The target is large ribosomal subunit protein uL23 from a Candidatus Woesearchaeota archaeon.

Target sequence: MAATKRTEKGGEPPAKKEERVPIALDPYTIIKHPLSTEKGVRLMEAENKLLFVIDANATKRDVKTAIEKLYAAKVRNVNTFIQYGQKRAYVTFSAETPAINVATNLGLI

Starting binder: SEEEYEARREEALDRAVDYVRRKAGERGVDTSSVSRATIKRIIRKQVGDADPEIIMKIVQEFLIDELIEKVRAVAEAQ

Modelled complex:
């Protein structure tokens, strides 16, 4: 019983093992890492976009939600594709979220 | 509409097929033994759910080398 109350300690690990949210909804499972290739930097500067490696099962919607949650960002559009056996996301940020701000938070620059 | 969206995707994929053949030819890779349908299937698999207006950009910027290699491999297997 550990749950939300102090009185029920331990016991029903309710959530930790048996009732976990599907992995596709976990932002850290969806977004594997950003890409800081030369083309990625050009896209950031010219088009307000960043490139990410993502989970193979992630949809455009999963990626948008994950990015907005992880980086407090507003995403305008997401397109996905497969390259080098990896699913990648081509994320366009809204004007309110300059891609350079997200890149700075990620330590890419 | 969904029908219009899908029609635009198919047009973009057809343009991408032509682009792949042209770039392969520029590199000396003969793709004439591989059908358009086969090349289109290969491209469709890699561009996933990309919007029609971005498919050519993704192919040109990110996928062209790998696509030519995949088409070449099919040609050689035949």
């Amino acid at each position: 019983m550990a749950a939300t109350k102090r009185t029920e300690k331990g016991g029903e690990p309710p959530a930790k093992k048996e009732e976990r949210v599907p992995i596709a909804l976990d932002p850290y499972t969806i977004i594997k890492h950003p890409l800081s290739t030369e083309k990625g930097v050009r896209l950031m500067e010219a088009e307000n976009k960043l490139l990410f490696v993502i989970d193979a099962n992630a949809t455009k919607r999963d990626v948008k939600t994950a990015i907005e949650k992880l980086y407090a960002a507003k995403v305008r559009n997401v397109n996905t594709f497969i390259q080098y056996g990896q699913k990648r996301a081509y994320v366009t940020f809204s004007a309110e979220t300059p891609a350079i701000n997200v890149a700075t938070n990620l330590g890419l620059i | 509409s969904e029908e219009e969206y899908e029609a635009r995707r198919e047009e973009a994929l057809d343009r991408a097929v032509d682009y792949v053949r042209r770039k392969a030819g520029e590199r000396g890779v003969d793709t004439s033994s591989v059908s358009r349908a086969t090349i289109k299937r290969i491209i469709r698999k890699q561009v996933g759910d990309a919007d029609p207006e971005i498919i050519m950009k993704i192919v040109q910027e990110f996928l062209i080398d790998e696509l030519i290699e995949k088409v070449r491999a099919v040609a050689e297997a035949q």

All structures and effects described here are model predictions, and none has been checked by experiment.

## Round 1: D49F and E61Y

Q: What happens when the binder takes D49F, in the loop before helix 3, and E61Y, in that helix?

A: It is predicted to bind far more weakly, with no reliable pose. D49 lies against target K60 and hydrogen-bonds to target T80, while E61 forms a salt bridge with target R42. Aromatic rings cannot replace those charges, but either substitution could be responsible.

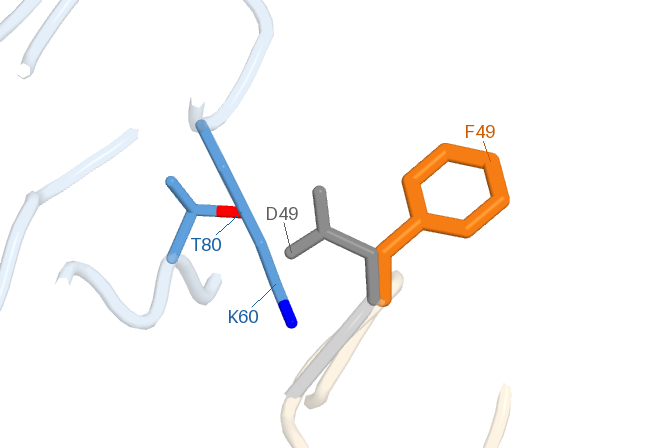
D49F near target K60 and T80, overlaid on the earlier pose, with the old side chain gray, the new one orange and target residues blue. Each close-up shows one of several predicted models, with close polar atoms joined by dashes; a bond that most other predictions lack is treated as absent in the text.

## Round 2: L63F and E66D

Q: How do L63F and E66D, both in helix 3, fare?

A: The calculation strongly disfavors them and cannot place the binder with confidence. L63 rests on target F81 and Q83, and E66 hydrogen-bonds to the backbone of target Y84. A ring may crowd the first site, or the shorter aspartate may fall short of the second.

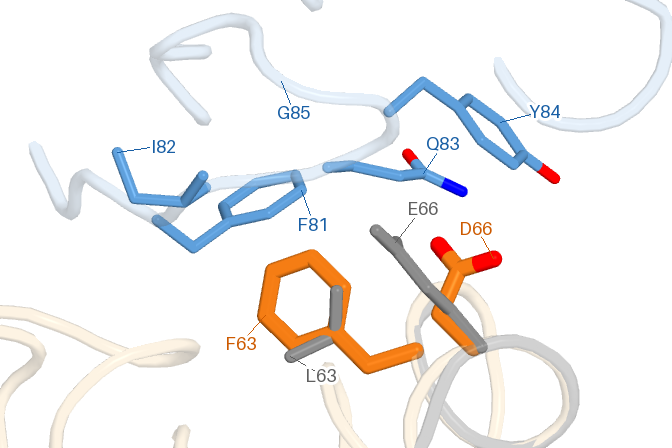
L63F and E66D overlaid on the earlier pose, near target F81, Q83 and Y84.

## Round 3: A50P and F62M

Q: What about A50P in the loop with F62M in helix 3?

A: The pair is expected to hurt badly, leaving the binding mode uncertain. A50 only grazes the target, but F62 sits against target L43, L51 and F81. Methionine may fill that hydrophobic patch poorly, and proline could distort the loop.

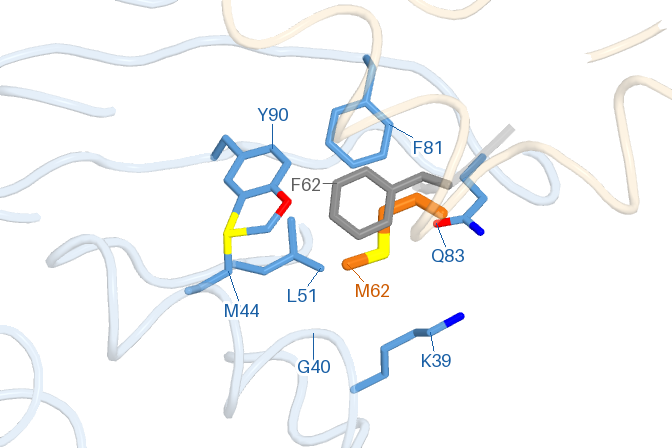
F62M with target L51, F81, Q83 and Y90.

## Round 4: D51T and F62R

Q: How does the binder respond to the loop substitution D51T combined with F62R?

A: Predicted binding is much weaker, and no convincing complex emerges. Threonine cannot keep the salt bridge from D51 to target K60, and arginine would bring a charge into the greasy site of F62. Either could be costly.

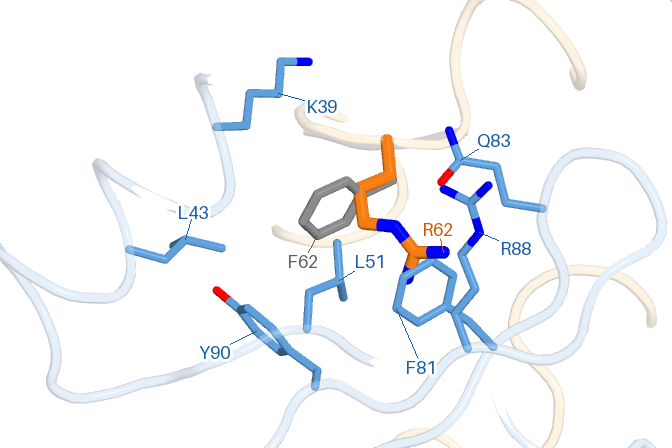
F62R overlaid on the earlier pose, among target L43, L51 and F81.

## Round 5: R9I and I54M

Q: What follows from R9I in helix 1 and I54M in helix 3?

A: This design is predicted to bind more tightly and becomes the template, the best design so far, on which later rounds build. Binder position 9 has no lasting target contact in either form, and M54 lies on target N79 and Y90, as I54 did. Flexible methionine may fit better, but the contacts do not explain the gain or assign the credit.

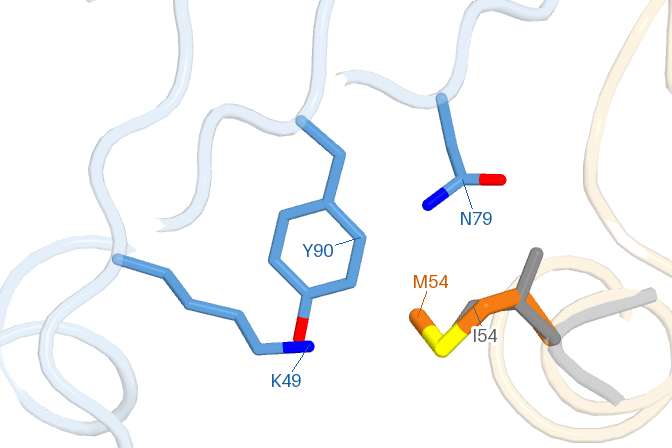
I54M beside target K49, N79 and Y90.

## Round 6: D49N and D51L

Q: What is the effect of D49N and D51L in the loop?

A: They are heavily disfavored by the calculation, which finds no dependable pose. Both aspartates contact target K60, and D51 also hydrogen-bonds to target N77. Removing the negative charge around that lysine is a plausible cause.

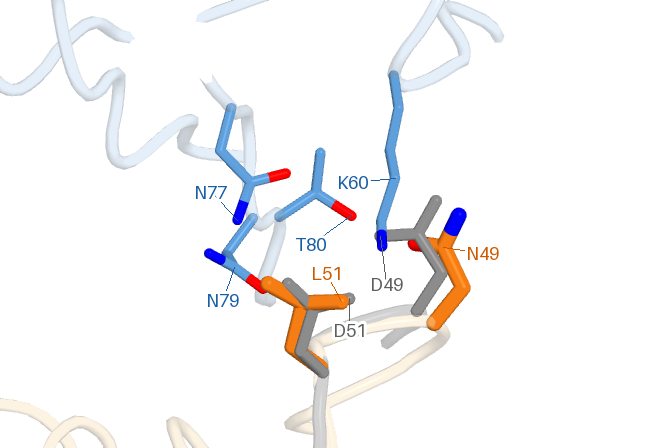
D49N and D51L overlaid on the earlier pose, near target K60, N77, N79 and T80.

## Round 7: D51P and E66K

Q: And if the template takes D51P and E66K?

A: It is predicted to bind far more weakly, with its placement unresolved. Proline removes the acid that pairs with target K60 and restricts the loop's backbone. Lysine cannot accept a hydrogen bond from the backbone of target Y84, as glutamate can.

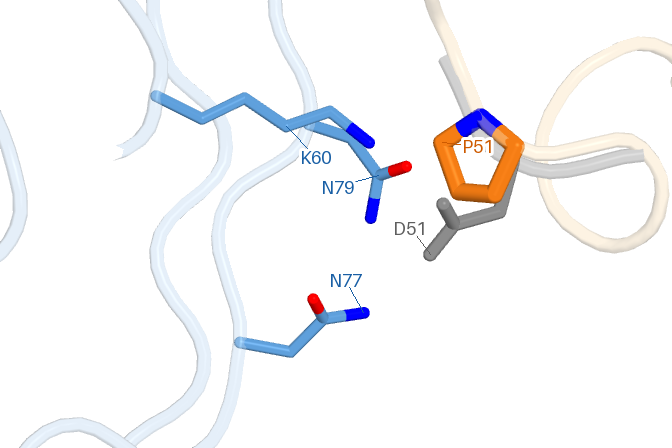
D51P overlaid on the earlier pose, near target K60, N77 and N79.

## Round 8: L63V and E66I

Q: How does helix 3 take L63V and E66I?

A: These are expected to hurt greatly, and the pose is unreliable. Valine has less reach toward target F81 and Q83, and isoleucine's side chain cannot hydrogen-bond to target Y84. Both also branch near the backbone, which tends to suit helices poorly.

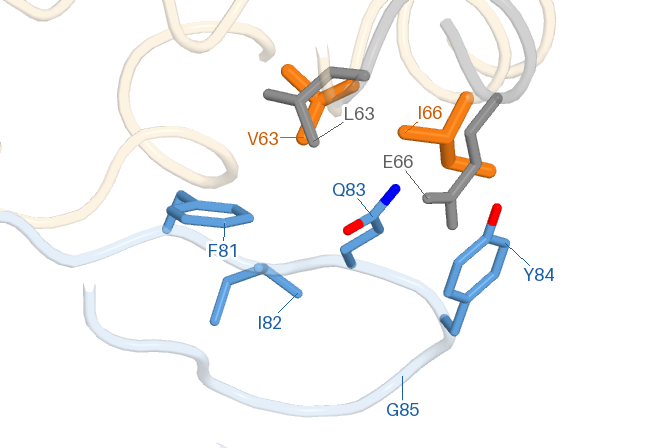
L63V and E66I with target F81, Q83 and Y84.

## Round 9: K45R and E66G

Q: What does K45R in helix 2 do alongside E66G?

A: The calculation disfavors the pair. Binder position 45 only brushes target I82 with either side chain, whereas G66 gives up both the hydrogen bond and the packing against target Y84. That loss probably outweighs a new backbone hydrogen bond between binder D49 and target T80. The pose survives, so E66 appears useful but not indispensable.

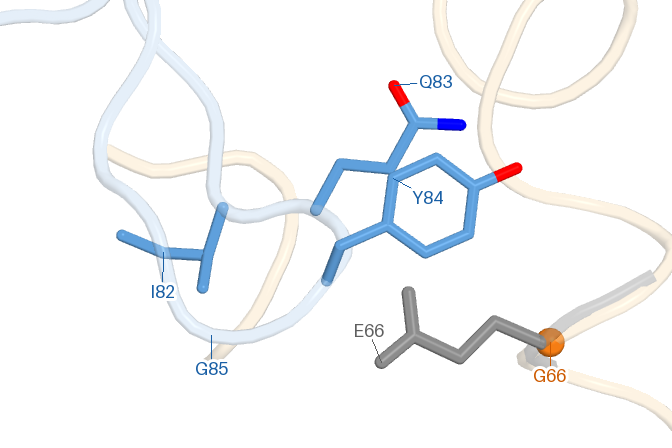
E66G near target Q83, Y84 and G85.

## Round 10: I58V and L63M

Q: What comes of I58V and L63M in helix 3?

A: Binding is predicted to be much weaker, with no trustworthy arrangement of the chains. I58 and L63 both press on target F81. Although the replacements remain hydrophobic, the fit around that ring may depend on exact size and shape.

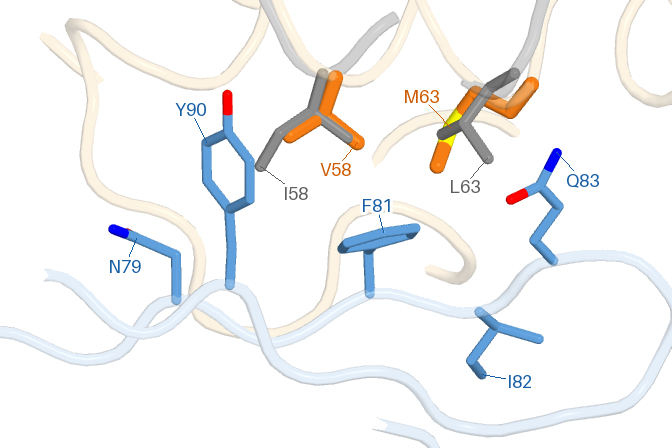
L63M and I58V with target N79, F81, Q83 and Y90.

## Round 11: Q46S and V47W

Q: Where do Q46S and V47W, in helix 2, leave the design?

A: They are expected to hurt. S46 keeps the backbone-to-backbone hydrogen bond with target I82 but loses the one made by glutamine's longer side chain. W47, like valine, hardly meets the target. The binder's loop gains backbone bonds to target T80, while D49 loses its side-chain bond there and its backbone bond to target K60.

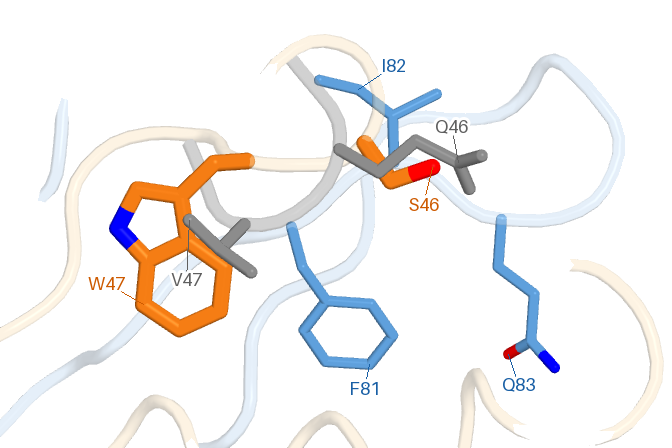
Q46S and V47W beside target F81, I82 and Q83.

## Round 12: G48D and K57E

Q: How do G48D in the loop and K57E in helix 3 perform?

A: The calculation favors them, and this becomes the template. Where glycine made little contact, D48 hydrogen-bonds to target T80, rests on target F81 and forms a salt bridge with target K87. E57 trades lysine's salt bridge with target E47 for one with target K49 and adds a hydrogen bond to target Y90, apparently tolerating the like charge of E47. Binder D49 also gains a salt bridge with target K60. Both substitutions may contribute.

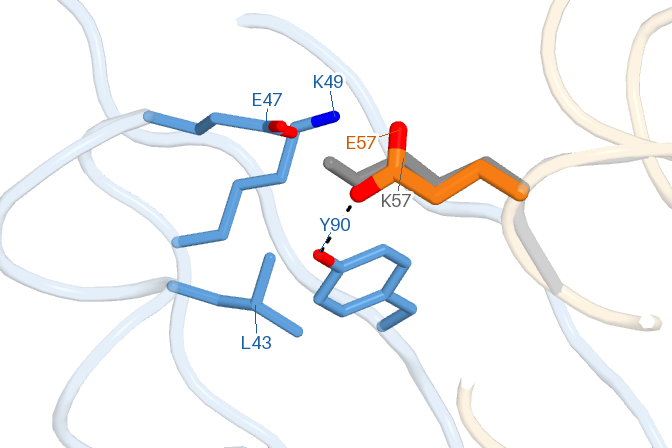
K57E near target E47, K49 and Y90, with the old binder overlaid on the new pose.

## Round 13: D48S and E57M

Q: What happens with D48S and E57M?

A: The binder is predicted to bind more weakly. S48 still hydrogen-bonds to target T80 but loses the salt bridge to target K87. M57 still leans on target Y90, without the hydrogen bond or the pairing with target K49. This suggests that at least one of the charges matters.

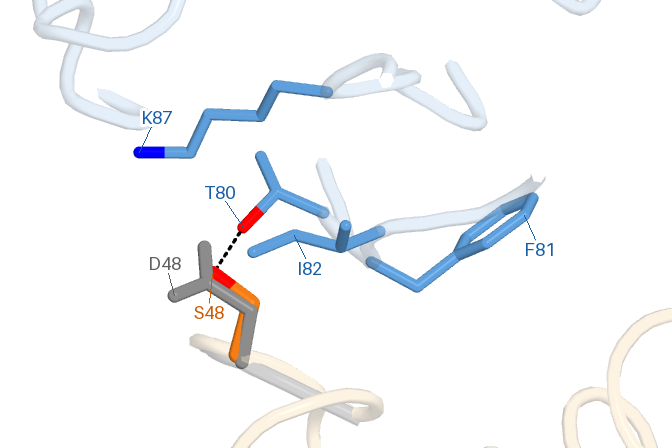
D48S with target T80, F81 and K87.

## Round 14: D48K and I58A

Q: How does the template fare with D48K and I58A?

A: The pair is strongly disfavored by the calculation. K48 lies on target F81 and I82 but forfeits the links to target T80 and K87, and A58 no longer reaches target F81. Binder D49 also loses its salt bridge with target K60. Poorer charge matching and poorer packing probably combine.

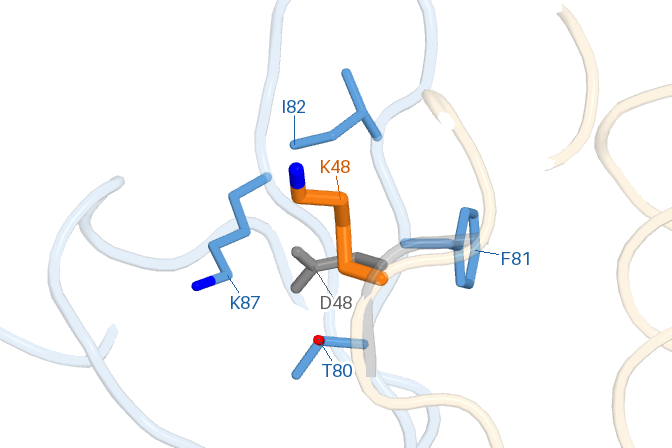
D48K with target T80, F81, I82 and K87.

## Round 15: D49F and M54N

Q: What does D49F do on this template, paired with M54N?

A: The combination is expected to hurt. F49 keeps backbone bonds to target T80 and still lies against target K60, but the salt bridge is gone. N54 hydrogen-bonds to target N79 while losing contact with target Y90. Unlike in round 1, the pose holds, though both the template and the accompanying substitution differ.

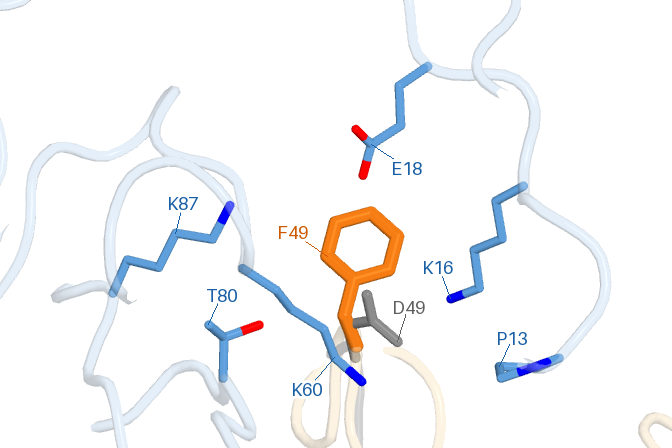
D49F with target K60, T80 and K87.

## Round 16: E57R and E66M

Q: What is the result of E57R and E66M in helix 3?

A: Predicted binding is weaker. R57 pairs with target E47, as lysine once did, but abandons target K49 and Y90. M66 rests on target Q83 instead of engaging Y84, and binder Q46 loses its side-chain bond to target I82. The lost polar contacts probably outweigh the new ones.

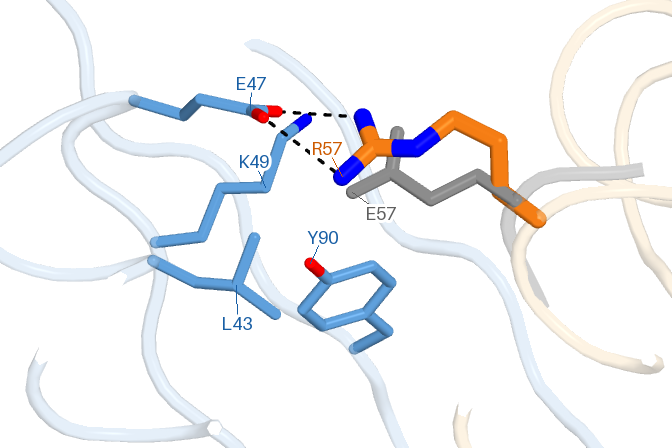
E57R with target E47, K49 and Y90.

## What the target wants

The best design comes from round 12, carries R9I, G48D, I54M and K57E, and is predicted to bind far more tightly than the starting binder.

Final binder: SEEEYEARIEEALDRAVDYVRRKAGERGVDTSSVSRATIKRIIRKQVDDADPEMIMEIVQEFLIDELIEKVRAVAEAQ

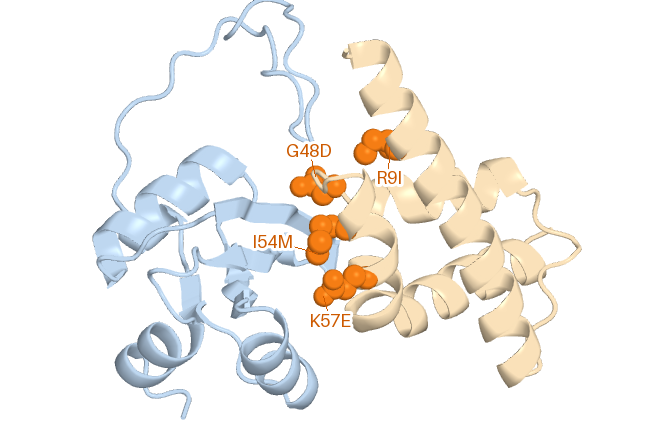
The final complex, with the target pale blue, the binder pale orange and side chains that differ from the start as orange spheres.

Substitutions came in pairs, so preferences at single positions are inferences. The predictions favor a hydrophobic center, with binder I58, F62 and L63 around target F81, and M54 on target N79 and Y90. Around it they favor acids facing the target's lysines: D48 for K87, D49 and D51 for K60, and E57 for K49. Binder Q46 and E66 supply long polar side chains that reach the target's backbone at I82 and Y84.

The calculations argue against neutralizing or reversing those acids, shortening the polar side chains, or reshaping the hydrophobic center. Every tested variant that alters binder D51, F62 or L63 loses a reliable pose, even when the replacement is chemically similar.